# Fitting an antibody to a nucleotidyltransferase

A phenylalanine juts from a helix of this nucleotidyltransferase, offering an oily foothold in a largely charged site. The binder was an antibody Fv, its heavy and light chains each numbered sequentially. All structures and binding effects here were computed, and none has been tested experimentally.

Target: MDEIGKIVSGFDYVSAAYVFGSYVHNDDFNDIDAALVISKELNPYTSFKFEMVVARELERRIKPRFEFDVKILNHSPIEFQYEVLKDGEAVFLRDRDHLCKLSLC

Starting binder: VH: EVQLVESGGGLVQPGGSLRLSCAASGFTFDDLVLSWVRQAPGKGLEWVASINLDYGTTDYADSVKGRFTISADTSKNTAYLQMNSLRAEDTAVYYCARHKRFMYTLALWGQGTLVTVSS VL: DIQMTQSPSSLSASVGDRVTITCRASQDVEFRVAWYQQKPGKAPKLLIYSADLRKSGVPSRFSGSGSGTDFTLTISSLQPEDFATYYCQQSESYPWTFGQGTKVEIK

Backbone model:
Amino acid sequence: MDEIGKIVSGFDYVSAAYVFGSYVHNDDFNDIDAALVISKELNPYTSFKFEMVVARELERRIKPRFEFDVKILNHSPIEFQYEVLKDGEAVFLRDRDHLCKLSLC
Amino acid sequence: EVQLVESGGGLVQPGGSLRLSCAASGFTFDDLVLSWVRQAPGKGLEWVASINLDYGTTDYADSVKGRFTISADTSKNTAYLQMNSLRAEDTAVYYCARHKRFMYTLALWGQGTLVTVSS
Amino acid sequence: DIQMTQSPSSLSASVGDRVTITCRASQDVEFRVAWYQQKPGKAPKLLIYSADLRKSGVPSRFSGSGSGTDFTLTISSLQPEDFATYYCQQSESYPWTFGQGTKVEIK
């Protein structure tokens, strides 16, 4: 948990990060779901590349090795945003106003 | 039960066209990647094409680029492979498979559908 | 493109034997290698991902190891149901590539 936040803090555009979903017991792939709130508008191509870069950095640096599914929250469906904020665990907060960016989306 | 089912294979003459379907059940098409992988008789596995269902981006093997088109209809939970200008070397069992967006490891496979390209 | 070279192309072994299959990548793929089992007339089945992580439901006699360019699949005690062809696959970059396969025959 704390290592996830430390690694994510190295990406300047990340305003907040959450861990959520089925990180609980019995995952077949030892995977962790993470959501990012970002401070910059990205198109679909650059969003996917950024998500992949963050996911692969987490896989490289975190022991034991986990696979990460990383999603940018800013323009995700509102139900998904709600689930992450309600049930997720914040692991990094750079900007206290990151929720304002979600509400504008 | 989670599964993928391919259909649309058959016998076609060189230069012809076929459309393969891959129907999903037990899960919805959302933030996944669907891929087509083929296996010529008695040969190994060859990746053919992928579609990222989240962003809609596609990738193709050089051997099929320009001739094959991968697509998906999320309302029907079905992916497609449109195969044009078929050649004898396209003869294979075509599998559809699912994986997570960044892993590219194929955890769920369909049963395959045979495509035979012959005069 | 990243080429995956498997060795051996085939082998025969007895029930209970330790079997080792190797796979070499033409470029560094870190730990992004998967291993599949395929039986005649069936689709491939994922055994190992990320070089050494066993998929749920795969017997513990299957294990993977390696990093960088050299990878190994090991079956610690071969069983009759392990008669199959095994493929490695790199998951580092497109185009994804598979090894040519290793056919395991039970004596």

That phenylalanine, target F48, initially touched heavy Y55, R101 and F102. Nearby lay the target's acidic E59, E67 and D69 and basic R56, R65 and K71. Each mutant was built on and compared with the reference, the best design so far.

## Heavy T57I, heavy M103R and light E92D

Heavy T57 had no steady contact, heavy M103 touched target F29 and E67, and light E92 made a backbone hydrogen bond to target R56. Relative to the starting design, these mutations strengthened the predicted association, and they were carried forward.

Heavy I57 packed against target Y45 and F48. Heavy R103 formed salt bridges with target E59, E67 and D69 and hydrogen-bonded to the F68 backbone, while light D92 added a salt bridge to target R56. Hydrophobic cover and charge pairing were both plausible contributors.

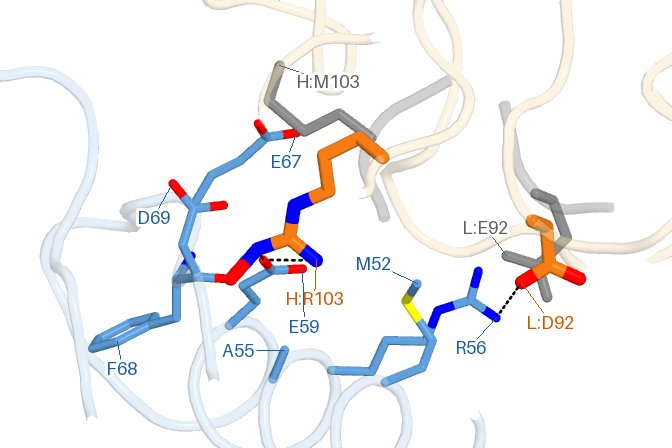
Heavy M103R and light E92D near target R56, E59, E67 and D69, with old side chains gray, new ones orange and target residues blue. These views use one predicted model apiece and draw its polar contacts as dashes; the text counts only contacts that most of the models share.

## Heavy Y55A and light Y49W

Heavy Y55, in CDR-H2, lay against target P44, S47, F48 and E51, hydrogen-bonding to E51. Light Y49, a framework residue, touched target E67. Where these mutations were made, predicted affinity slipped.

Light W49 still touched E67, but heavy A55 held nothing steadily and the pose shifted. A methyl group probably could not replace the ring's broad contact with the helix.

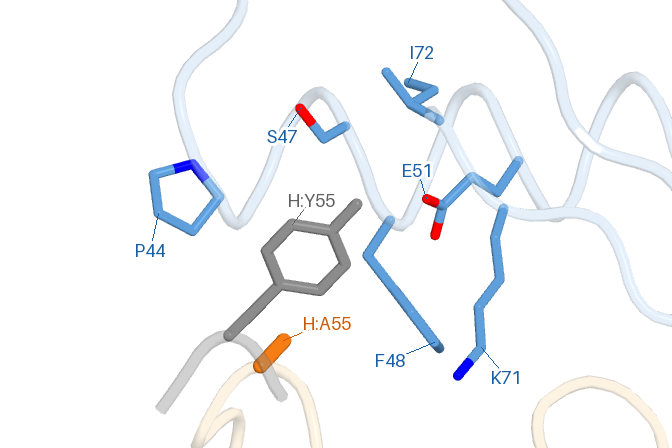
Heavy Y55A beside target P44, S47, F48 and E51.

## Heavy Y55S, heavy R103K and light Y49H

Heavy Y55 covered the helix, heavy R103 reached from CDR-H3 into the acidic cluster, and light Y49 rested on target E67. Bearing these substitutions, the binder was expected to bind less strongly.

Heavy S55 made no lasting contact, and the pose moved again. Heavy K103 kept the salt bridge to target E59 but not those to E67 and D69, while light H49 hydrogen-bonded to E67. Losing either the ring or arginine's wide charged tip could explain the decline.

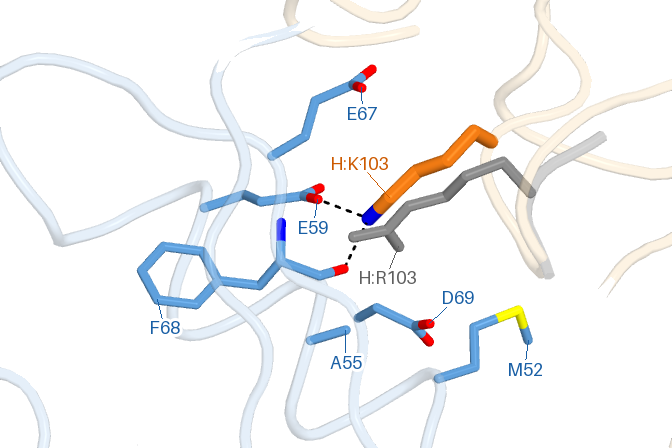
Heavy R103K near target E59, E67, F68 and D69.

## Heavy Y104K and light R32Y

Heavy Y104 touched target F48, and light R32 pressed against the similarly charged target R56. Introduced into the reference, the pair produced essentially no change in modeled binding and was not kept.

Light Y32 stayed on R56 and hydrogen-bonded to target E59, but heavy K104 now sat near R56. One repulsion may have replaced another.

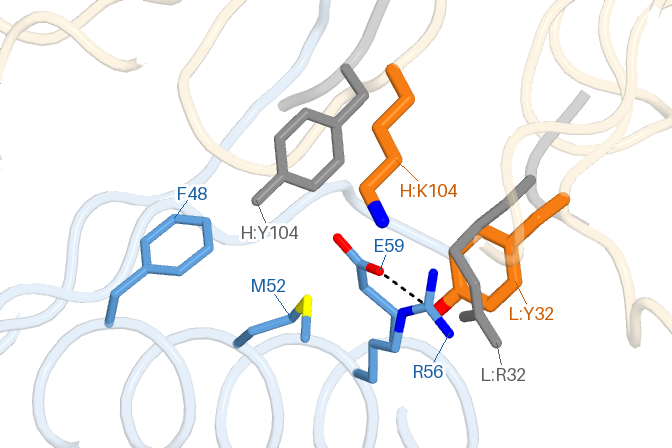
Light R32Y and heavy Y104K near target F48, R56 and E59.

## Heavy Y104F, light Y49R and light S91E

Heavy Y104 met target F48, light Y49 met target E67, and light S91 made a backbone hydrogen bond to target R56. Set against the reference, this mutant was a roughly equivalent binder in prediction, so the reference stayed.

Light R49 formed a salt bridge with E67, light E91 preserved the backbone bond, and heavy F104 lost steady contact. Light S50 also lost contacts with target R65 and E67, perhaps offsetting the new charge pair.

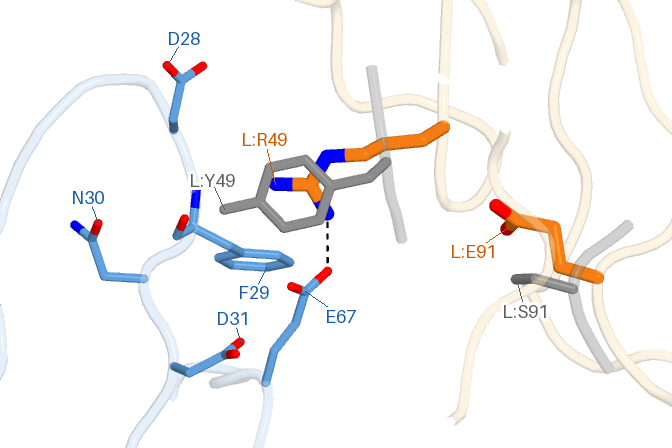
Light Y49R and S91E, with target F29, D31 and E67.

## Heavy R101L, heavy R103G and light Y49R

Heavy R101 paired with target D33 and D69, heavy R103 with target E59, E67 and D69, and light Y49 touched E67. Relative to the reference, the mutations weakened the computed association.

Heavy L101 and G103 only grazed the target, although light R49 bridged to target D31 and E67. Since light Y49R had just been tolerated, the likelier cause was lost positive charge in CDR-H3, at one or both positions.

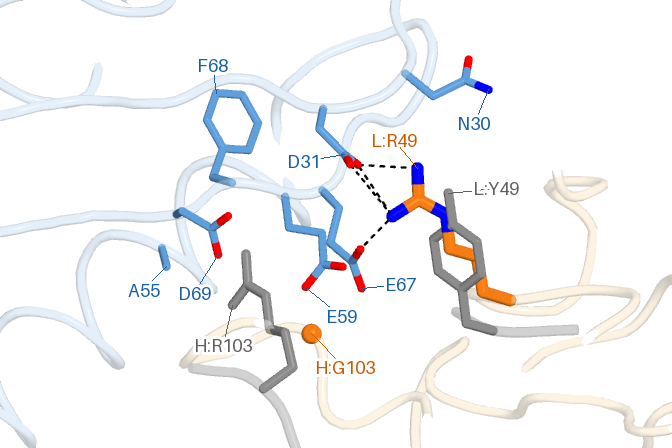
Light Y49R and heavy R103G near target D31, E59, E67 and D69.

## Heavy R101G and light F31D

Heavy R101 formed salt bridges with target D33 and D69, while light F31, in CDR-L1, lay against target R65. With both replaced, predicted affinity fell steeply.

The model gave no reliable arrangement of the complex, so there were no new contacts to explain the result or apportion it between the mutations.

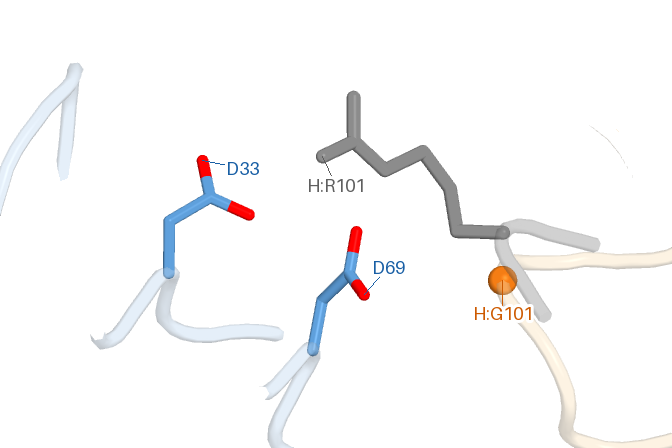
Heavy R101G beside target D33 and D69.

## Heavy D30S and heavy G56E

Neither heavy D30, in CDR-H1, nor heavy G56, in CDR-H2, touched the target consistently. Bearing these substitutions, the binder was predicted to bind more strongly, and it became the reference.

The new residues made no steady contact either. Heavy R103 gained packing against target M52, but the contacts did not really explain the improvement.

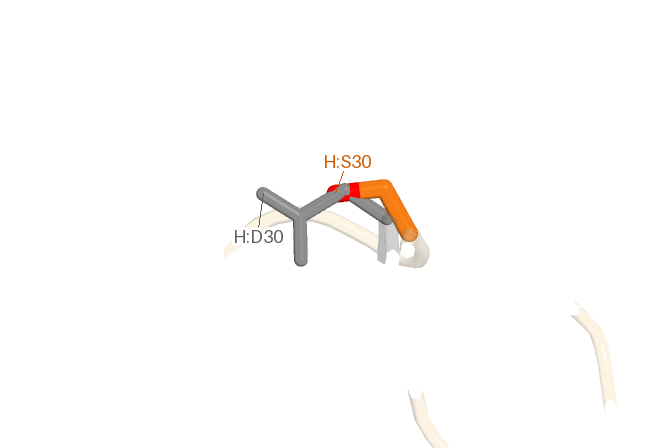
Heavy D30S, with no target residue close enough to draw.

## Heavy V33A, heavy R101G and light S93E

Heavy V33 and light S93 had no regular target partners, whereas heavy R101 touched target V24 and paired with D33 and D69. Introduced together, the mutations produced a gain in modeled binding and were carried forward.

Heavy A33 and light E93 made no steady contact, and heavy G101 only brushed D69, leaving the gain unexplained. The arginine was evidently dispensable here. That cast suspicion on light F31D in the earlier steep loss, although the backgrounds differed.

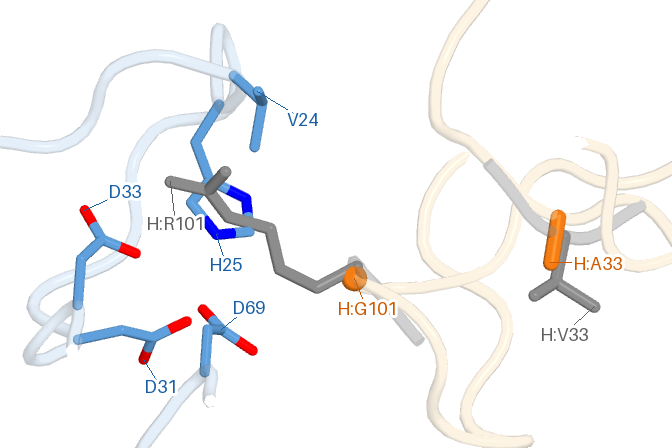
Heavy R101G and V33A, with target V24, D33 and D69.

## Heavy I57L, heavy R103S and light F31N

Heavy I57 packed on target Y45 and F48, heavy R103 paired with target E59 and E67, and light F31 touched target R65. Set against the reference, this mutant was a weaker predicted binder.

Heavy L57 kept its partners and added target P44, and light N31 still touched R65. Heavy S103 scarcely reached E67, making the lost salt bridges the likeliest cause, as in earlier replacements of this arginine.

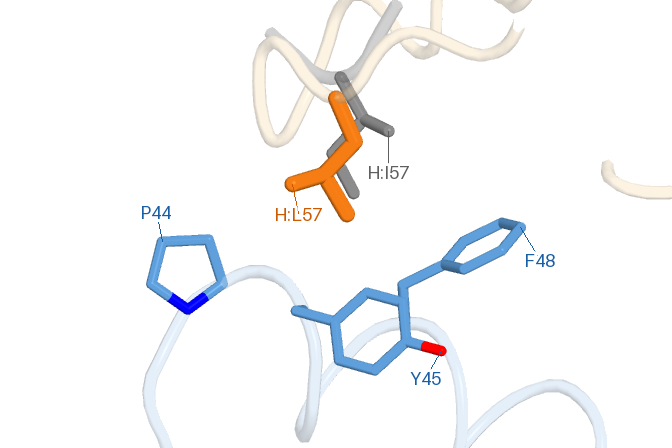
Heavy I57L against target P44, Y45 and F48.

## Heavy I57D and light L53I

Heavy I57 sat against target Y45 and F48, while light L53 only skimmed target R65 and E67. Relative to the reference, the pair greatly weakened the modeled association.

Light I53 remained just as peripheral, but heavy D57 left F48 and hardly met Y45. Aspartate was the probable culprit, since a carboxylate is costly to strip of water and poorly suited to covering aromatic rings.

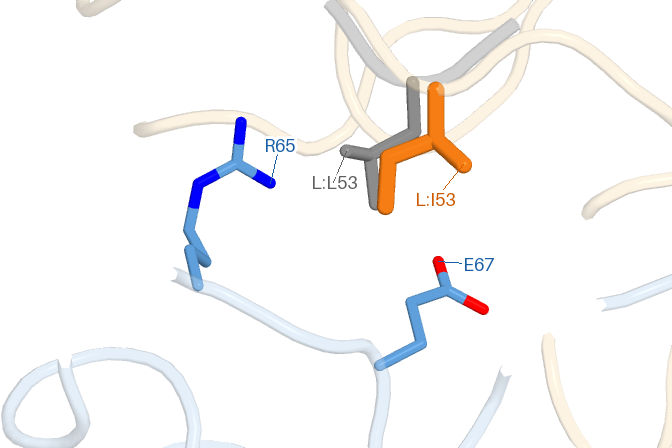
Light L53I near target R65 and E67.

## Light Y49F, light D52E and light L53R

Light Y49 touched target F29 and E67, light D52 paired with target R65, and light L53 lay at the interface's edge. Where these mutations were made, computed affinity dropped.

Light F49 kept E67 but lost F29, light E52 preserved the salt bridge, and light R53 hydrogen-bonded to the R65 backbone. Light S50 traded a hydrogen bond to R65 for one to E67. No single cause stood out.

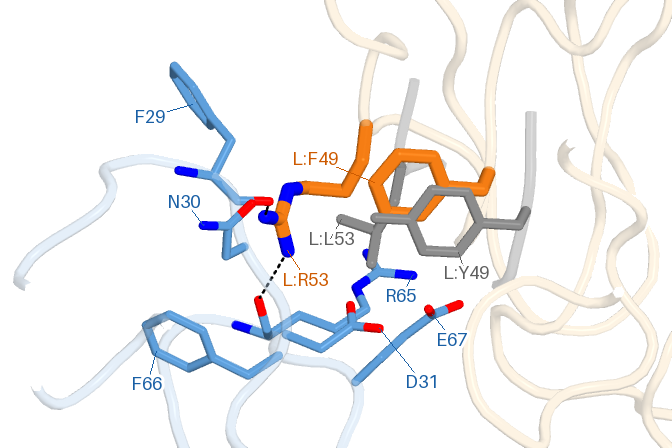
Light Y49F and L53R near target F29, R65 and E67.

## Heavy D54K and light R32Y

Heavy D54 formed a salt bridge with target K71, and light R32 lay against target R56. Bearing both substitutions, the binder was expected to bind about as strongly, and the reference stood.

Heavy K54 lost the bridge and only grazed target E51. Light Y32 again hydrogen-bonded to target E59, and light E30 gained salt bridges to target R56 and R60. Gains and losses may have balanced.

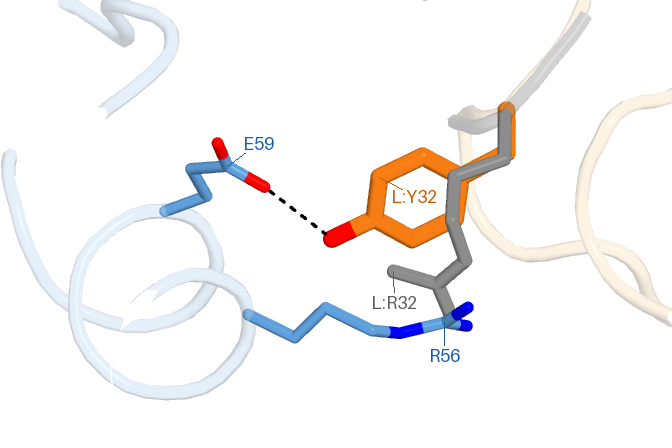
Light R32Y beside target R56 and E59.

## Heavy Y104P, light V29I and light F31H

Heavy Y104 by now only brushed target F48, light V29 had no steady contact, and light F31 rested on target R65. Introduced into the reference, the mutations produced little net change in predicted binding and were not kept.

Heavy P104 and light I29 had no lasting partners. Light H31 packed on R65 and hydrogen-bonded to it, suggesting that another flat ring could serve here.

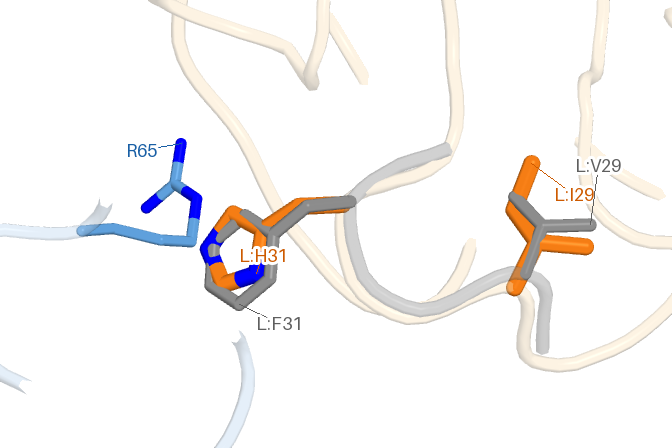
Light F31H and V29I, with target R65.

## Light R54L and light K55Y

In CDR-L2, light R54 had no steady contact and light K55 touched target F29. Set against the reference, this mutant was a stronger predicted binder and was adopted.

Light L54 made a backbone hydrogen bond to target N30, while light Y55 had no consistent partner. The loop may have settled differently against the target, though neither mutation was tested alone.

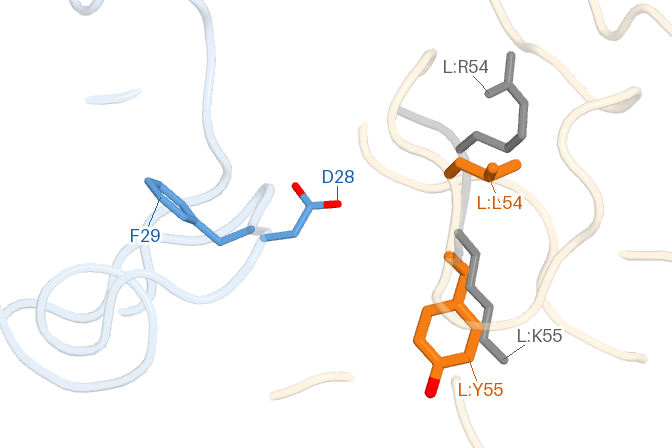
Light R54L and K55Y near target D28 and F29.

## What this target wants from a binder

That last mutant was the best overall, with a confidently modeled interface and far better predicted binding than the start. It carried heavy D30S, V33A, G56E, T57I, R101G and M103R, and light R54L, K55Y, E92D and S93E.

Final binder: VH: EVQLVESGGGLVQPGGSLRLSCAASGFTFSDLALSWVRQAPGKGLEWVASINLDYEITDYADSVKGRFTISADTSKNTAYLQMNSLRAEDTAVYYCARHKGFRYTLALWGQGTLVTVSS VL: DIQMTQSPSSLSASVGDRVTITCRASQDVEFRVAWYQQKPGKAPKLLIYSADLLYSGVPSRFSGSGSGTDFTLTISSLQPEDFATYYCQQSDEYPWTFGQGTKVEIK

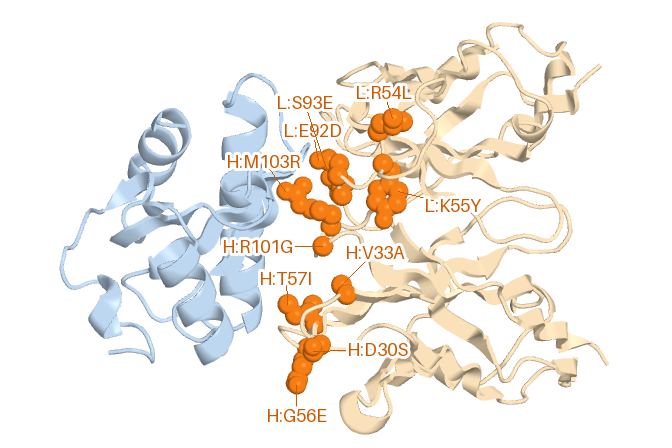
The final complex, with the target pale blue, the binder pale orange and changed side chains as orange spheres.

The predictions favored a tyrosine at heavy 55 and a branched hydrophobic residue at heavy 57, together covering the helix around target F48. They favored arginine at heavy 103, facing target E59 and E67. On the light chain, the best design set a ring at 31 and aspartate at 52 against target R65, and aspartate at 92 against target R56. Heavy 101 and 104 could do without their large side chains.

Because mutations came in groups, the warnings remain inferences. The models argued against small residues at heavy 55, replacing the arginine at heavy 103, and aspartate at light 31 or, most clearly, at heavy 57.